Q: The starting design is an antibody Fv against ribonuclease P protein subunit p14 from Laurasiatheria.

Target sequence: MPAPATTYERIVYKNPSEHHYMKVCLEFQDHGVGLNVAQFKQLLISALKDLFGEVDAALPLDILTYEEKTLSAILRICSSGLVKLWSSLTLLGSYKGKKCAFRVIQVSPFLLALSGNSRELVLD

Starting design: VH: QVQLVQSGAEVKKPGASVKVSCKAFGYTSLHYFMHWVRQAPGQGLEWVGWIHFLYGITRYAQKFQGRVTMTRDTSISTAYMELSRLRSDDTAVYYCARQEILTGGHALEYWGQGTMVTVSS VL: DIQMTQSPSSVSASVGDRVTIACQASQSVLSLLNWYQQRPGKAPQLLIYKASSLASGVPSRFSGSGSGTDFTLTINSLQPEDFATYYCQQNLIILSTFGGGTKLEIK

The two are predicted to dock like this:
């Protein structure tokens, strides 16, 4: 699969197995919906709150890269929060009245495993 | 491979409750939504609700709100659906079905064999 | 809630025919539309997910297409084992819904 039209930077870390990294993109029905990085992070936080409530959704969540043109990001989250985040992204279906869904492209405990290539993690 | 095995058929009177179980075998994961879907004789599929198996969070179709309770026991990989104040139109086959979280899927990948619940007046 | 409407409710066809089944959502579900096959007396089985992706083990004579509100399931060169009821399902929003089903019968 060809890389997205926009470029994002790889971030090289020494990653203990205490964190997971997710490459995601947000897809809309309509063209021209834009989110800056603050709006993107607020959407992630609100998705967590919608499922888990305000207290249980208080997880350390970092956006390491963000490409506004493709609405794609590399996220860092503690490993104990990975399933909470993934569950919340799966259930998200709208943003400001517009239909949307997250696509989880790749997940790894190692940041270097998240290349510029798009991959979908799907069990048959 | 995951296999879902449900409890056996039930015959109940109107006003009673029924509790159906669904035990998962095979790949040991807690990271799924367990859905419950019913099918009245000769009718289509009707979604009842889901439970997040790990965290126990539930969502129910409005039609069943107040009459259905979904629970689970993570130590034995078993989900439960209890339907109270039964009526004759609750007669149906009740299926459990899994939506896997870690695949990013939105589909019900694995289905139980179904549990017939008959409510006779 | 998102309502799912399937058409036709039943169709008669012969082995070797091509059959198309439609599913319409009352609101956009993007491409998050699944198809299930239910043979008589059996539990449903996942056939197609994300509108067009075949589930594991599903023959290539099955295909799905569409996005937004309008979706189709196509079966090319119908086989005897394909006579079943087919259901579409949206799972974009928290409260999932199924179509009413399309029964495919032998002519």

How does it sit on the target?

A: All structures and binding effects here are computed predictions, not experimental findings. Numbering runs sequentially along each chain, not by an antibody scheme.

The heavy chain covers a helical patch. In CDR-H1, heavy-chain H31 rests on target V83, and heavy-chain F33 on target S87 and L91. CDR-H2 meets target L51, F52, K84 and L91, and hydrogen-bonds to S87 and the D50 backbone. CDR-H3 lies against target W86 and T90. The light chain reaches target Q29, G93 and the stretch from K99 to A101.

Q: The first step is light-chain Q27Y, in CDR-L1. The glutamine lies against target K99 and hydrogen-bonds to it. How does the edit alter the interaction?

A: The predicted interaction is greatly diminished, so the start remains the current lead. Tyrosine only grazes target K99 and the hydrogen bond is gone. A flexible amide probably suits this lysine better than a bulky ring.

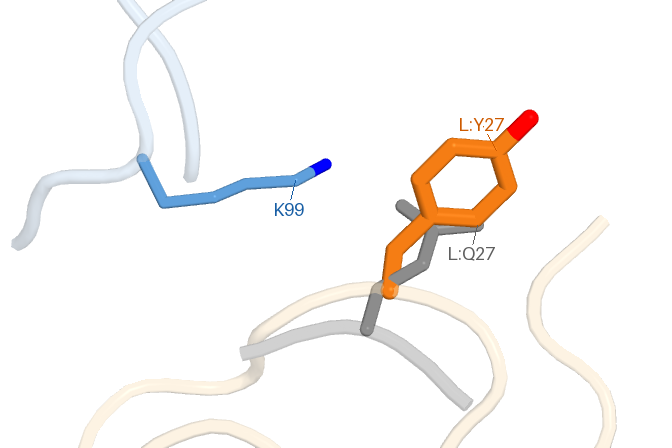
Light-chain Q27Y beside target K99, with the old side chain gray, the new one orange and the target blue. Here and below, any dashes link polar atoms that lie close in one sampled model; the text follows the consensus of the predictions, so the two can differ.

Q: Heavy-chain H31R replaces the histidine resting on target V83. Does it improve complementarity?

A: No, predicted binding worsens sharply, and the variant has no reliable placement. A long, charged arginine may be a poor substitute for a compact ring against this nonpolar spot on the helix.

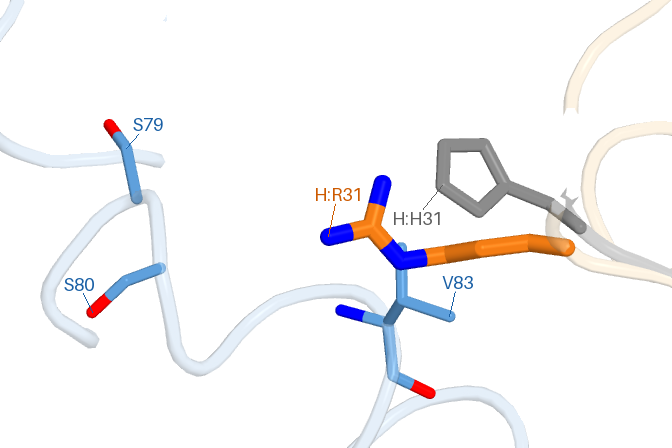
Heavy-chain H31R, laid onto the earlier design's pose, near target S79, S80 and V83.

Q: Heavy-chain E109M in CDR-H3 comes with light-chain K50H in CDR-L2. Neither old residue touches the target steadily. Is this variant worse than the current lead?

A: No, they are predicted to be comparable, and neither edit is kept. The new residues make no steady contact either, which probably explains the indifference.

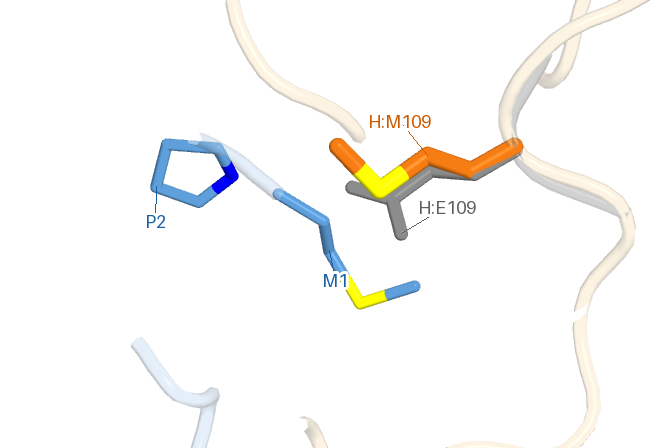
Heavy-chain E109M near target M1 and P2, with the old binder laid onto the new pose.

Q: Heavy-chain Y55M changes the CDR-H2 tyrosine lying against target F52 and K84. What happens to the interaction?

A: It is predicted to be much weaker, with no dependable pose. The broad ring probably fits against the phenylalanine and the lysine's hydrocarbon stem in a way that flexible methionine cannot.

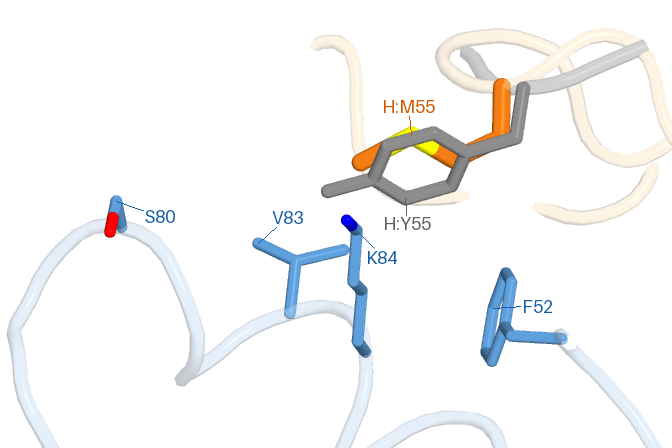
Heavy-chain Y55M with target F52, S80, V83 and K84.

Q: Light-chain Y49W in the framework is paired with light-chain S56R in CDR-L2, both at positions without lasting target contact. Does the fit improve?

A: No, computed binding is essentially unchanged, and the current lead stays. Neither larger side chain gains a steady hold, so the added bulk seems to go unused.

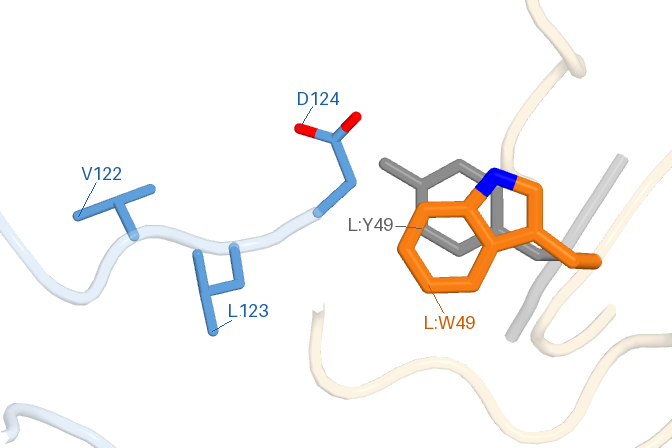
Light-chain Y49W with target V122, L123 and D124.

Q: Heavy-chain G104N replaces a CDR-H3 glycine that just brushes target W86. Is the variant worse at binding?

A: No, it is predicted to be better, and it becomes the current lead. Asparagine settles against target V104 and hydrogen-bonds to its backbone. The likely gain is a short polar side chain reaching an available backbone group on a strand, which glycine has no side chain to do.

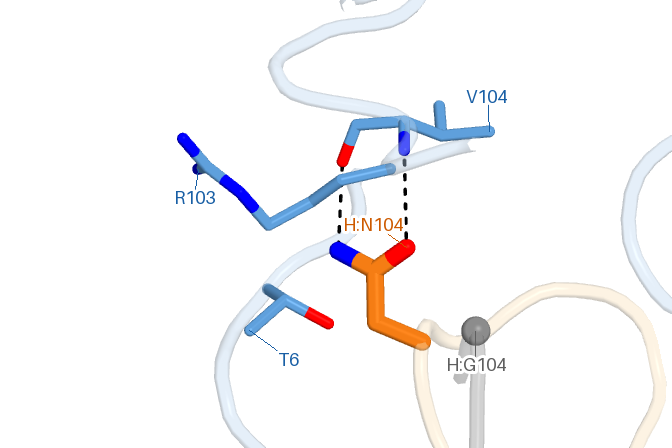
Heavy-chain G104N near target T6, R103 and V104, with the old binder laid onto the new pose.

Q: Next come heavy-chain S29G and L102Y. In the current lead, the CDR-H1 serine has no steady contact, while the CDR-H3 leucine meets target E9, Y13 and W86. How does the interaction change?

A: It is diminished in the prediction, so both edits are dropped. The glycine skims target E9, and the tyrosine keeps target E9 and W86 but trades Y13 for Y8. The ring may fit less well, or glycine may loosen its loop; this step cannot separate the two.

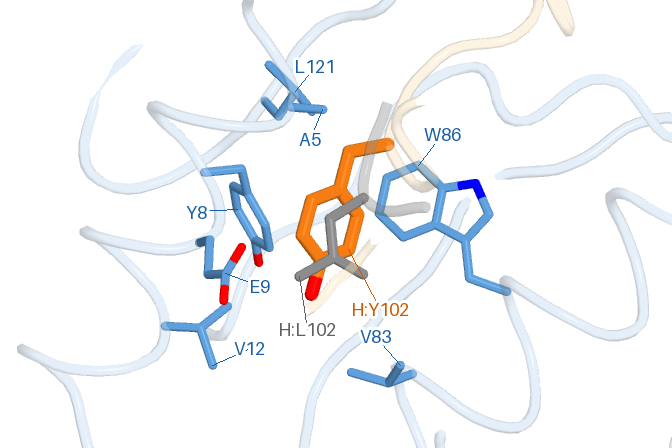
Heavy-chain L102Y among target residues including Y8, E9, V83 and W86.

Q: Heavy-chain R59T and L102W change that same leucine and the CDR-H2 arginine that hydrogen-bonds to the target D50 backbone. Do they improve complementarity?

A: No, modelled binding is far worse, and no trustworthy pose emerges. Threonine is probably too short to reach that backbone, and tryptophan may crowd target W86. Either could be responsible.

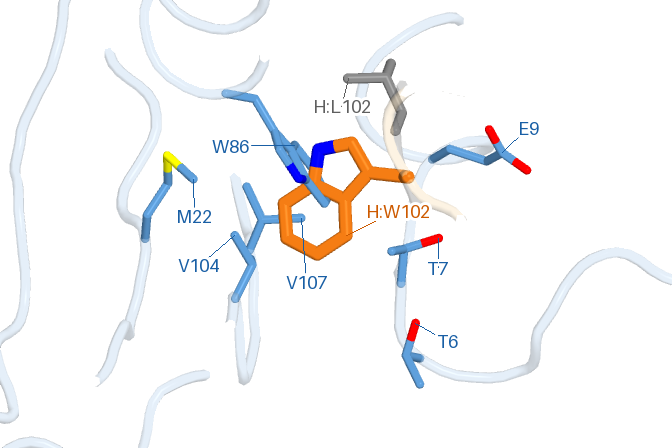
Heavy-chain L102W, laid onto the earlier design's pose, near target residues including E9, W86 and V104.

Q: Heavy-chain I101N and N104Y both fall in CDR-H3. The isoleucine touches target W86 and S87, with a hydrogen bond from its backbone to W86, and the asparagine bonds to target V104. Is this variant worse?

A: Yes, it is predicted to be far worse, and its placement is uncertain. Losing a hydrophobic contact with the tryptophan and losing the amide that bonds to the strand are both plausible causes.

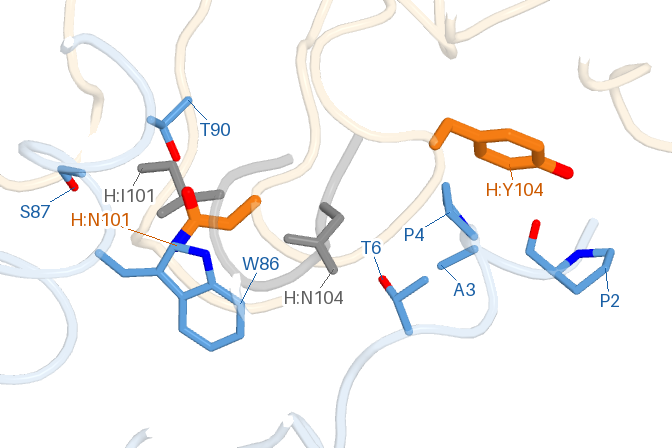
Heavy-chain I101N and N104Y, laid onto the earlier design's pose, near target residues including T6, W86, S87 and T90.

Q: Heavy-chain Q99G removes a CDR-H3 side chain in only faint contact with target T90. How does that alter the interaction?

A: The computed interaction is greatly diminished, leaving no reliable pose. So faint a contact does not explain the loss. The glutamine may support the loop's shape, or glycine may make it too mobile.

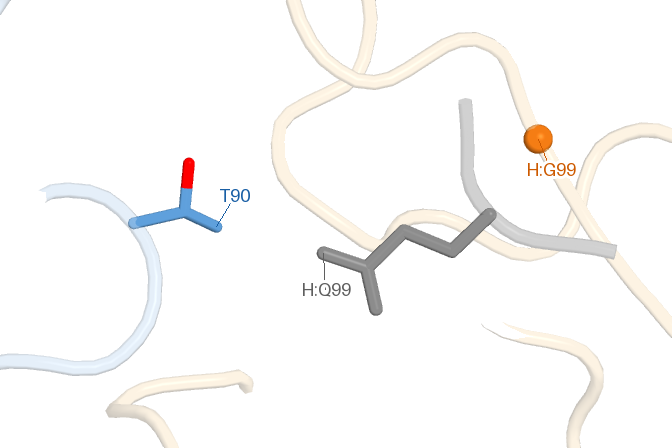
Heavy-chain Q99G, laid onto the earlier design's pose, beside target T90.

Q: Heavy-chain L102I comes with light-chain Y49R. The leucine meets target E9, Y13 and W86, and the tyrosine has no steady partner. Does the fit improve?

A: No, predicted binding worsens. Isoleucine touches target W86 and L123, while the arginine makes no lasting contact. Heavy-chain H106 gains a hydrogen bond to the target T90 backbone, but heavy-chain I101 loses its backbone bond to target W86. Branching nearer the backbone may shift the loop, though the light-chain edit could also contribute.

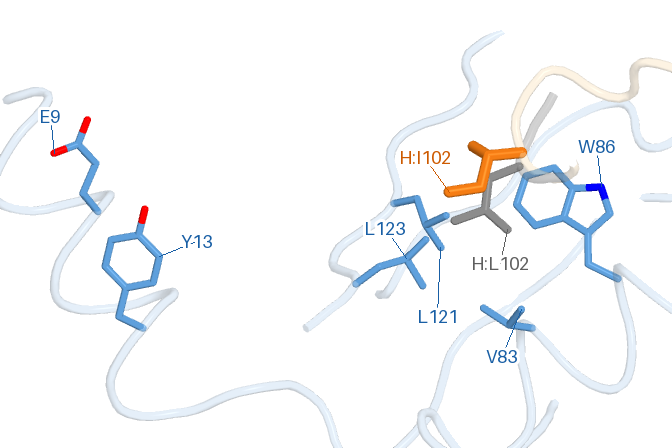
Heavy-chain L102I among target residues including E9, Y13, W86 and L123.

Q: Heavy-chain N104L, on its own, replaces the asparagine bonded to the target V104 backbone. Is it worse than the current lead?

A: Yes, it is predicted to be worse. Leucine still lies against target V104, but its side chain cannot hydrogen-bond. Heavy-chain S29 and H31 gain contacts with target E9, while light-chain S28 loses its bond to target Q29, and light-chain L30 and L92 leave target K99. Since the two side chains are similar in size, the amide appears to be what matters.

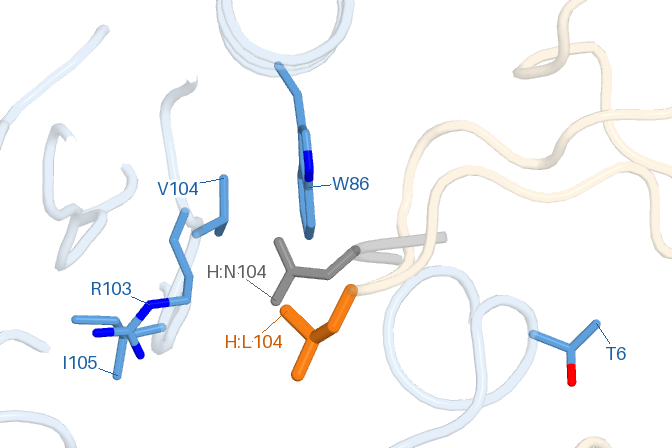
Heavy-chain N104L with target T6, W86, R103, V104 and I105.

Q: Heavy-chain H31V and Y55W replace the histidine, now against target Y13 and V83, and the tyrosine against target F52 and K84. What happens to the interaction?

A: It is expected to be much weaker, and the variant finds no convincing pose. Valine may be too short and tryptophan too large. The blame cannot be divided, although each position also fares badly when edited alone in earlier steps.

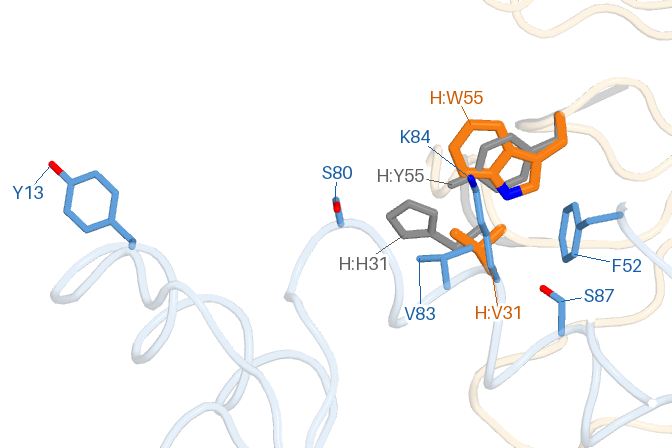
Heavy-chain Y55W and H31V with target residues including Y13, F52, V83 and K84.

Q: Heavy-chain I57V and N104S shorten the CDR-H2 isoleucine on target L51 and F52 and the asparagine on target V104. Do they improve complementarity?

A: No, computed binding falls steeply. Valine keeps both neighbours, but serine has no steady contact, and light-chain S28 loses its bond to target Q29. Serine's shorter reach is the likelier cause, though a cost from valine is not excluded.

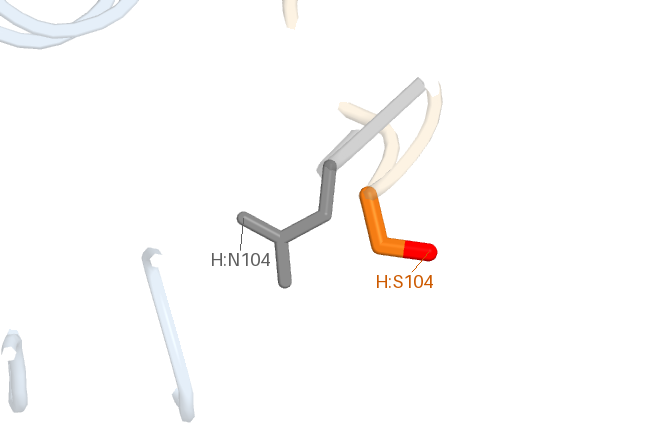
Heavy-chain N104S, with the old binder laid onto the new pose and no target residue close enough to draw.

Q: Heavy-chain I57R puts a charge in place of that isoleucine on target L51 and F52. Is the variant worse?

A: No, predicted binding is comparable, and the current lead keeps isoleucine. Arginine covers the same residues, probably with its hydrocarbon stem. Heavy-chain S29 gains a hydrogen bond to target E9 and heavy-chain W50 reaches target L51, without a net benefit.

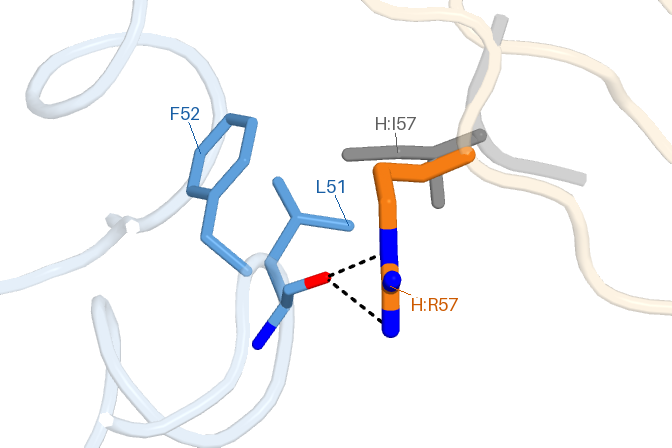
Heavy-chain I57R beside target L51 and F52.

Q: Light-chain A55Q and I93G change a CDR-L2 alanine with no steady contact and a CDR-L3 isoleucine that grazes target K99. How do they alter the interaction?

A: The predicted interaction is enhanced, and both edits join the current lead. The glutamine has no steady contact, and the glycine lightly brushes target L91, L92 and G93. These contacts hardly explain the gain. Removing bulk may let CDR-L3 settle against the target loop, but neither edit is tested alone.

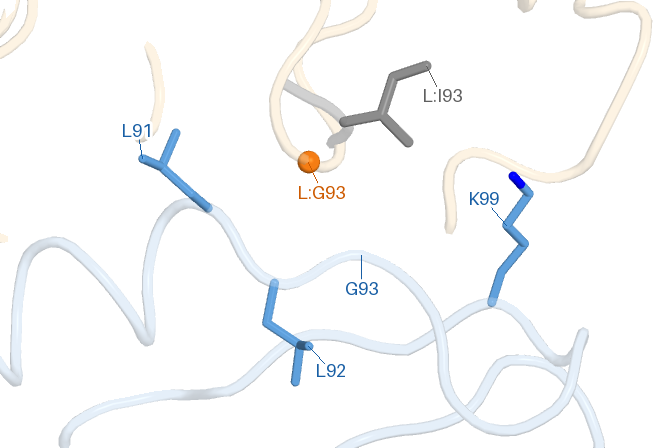
Light-chain I93G with target L91, L92, G93 and K99.

Q: Heavy-chain T103V replaces a CDR-H3 threonine whose backbone hydrogen-bonds to target W86. Does the fit improve?

A: No, modelled binding is about the same, so threonine stays. Valine only skims target W86, without that bond, and heavy-chain I101 loses contact with target S87. Those contacts may contribute little, or the similarly shaped valine may compensate in a way they do not reveal.

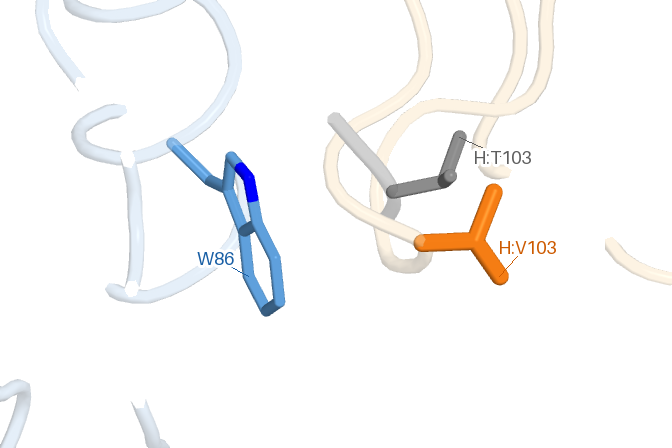
Heavy-chain T103V beside target W86.

Q: Which design ranks highest overall?

A: The one carrying heavy-chain G104N with light-chain A55Q and I93G. It is predicted to bind far better than the start, and its interface is modelled with confidence.

Its sequence: VH: QVQLVQSGAEVKKPGASVKVSCKAFGYTSLHYFMHWVRQAPGQGLEWVGWIHFLYGITRYAQKFQGRVTMTRDTSISTAYMELSRLRSDDTAVYYCARQEILTNGHALEYWGQGTMVTVSS VL: DIQMTQSPSSVSASVGDRVTIACQASQSVLSLLNWYQQRPGKAPQLLIYKASSLQSGVPSRFSGSGSGTDFTLTINSLQPEDFATYYCQQNLGILSTFGGGTKLEIK

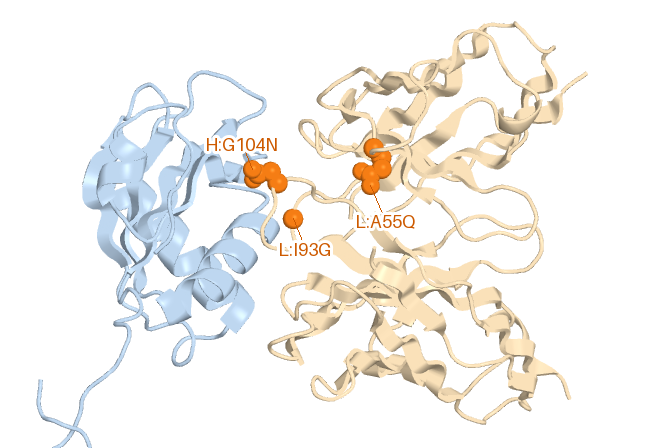
The whole final complex, with the target pale blue, the binder pale orange and the side chains that differ from the start as orange spheres.

Q: What does this target want from a binder?

A: Over the target's helices, the predictions favor rings and hydrophobic side chains of the existing sizes: heavy-chain H31 on target V83, heavy-chain Y55 on target F52 and K84, and, on evidence from paired edits only, heavy-chain I101 and L102 on target W86. Heavy-chain position 57 accepts isoleucine or arginine. Heavy-chain F33, W50, H52 and H106 also line this patch but are untested.

Around it, they favor polar side chains with the reach to hydrogen-bond: heavy-chain N104 to the target V104 backbone, light-chain Q27 to target K99 and probably heavy-chain R59 to the target D50 backbone. Light-chain S28, L30 and L92 supply further, untested contacts, and light-chain Q55 and G93 are favored as a pair.

The predictions argue against replacing the heavy-chain H31 and Y55 rings, trading the bonding amides for hydrophobic or aromatic groups, and cutting heavy-chain Q99 down to glycine, however little it touches the target.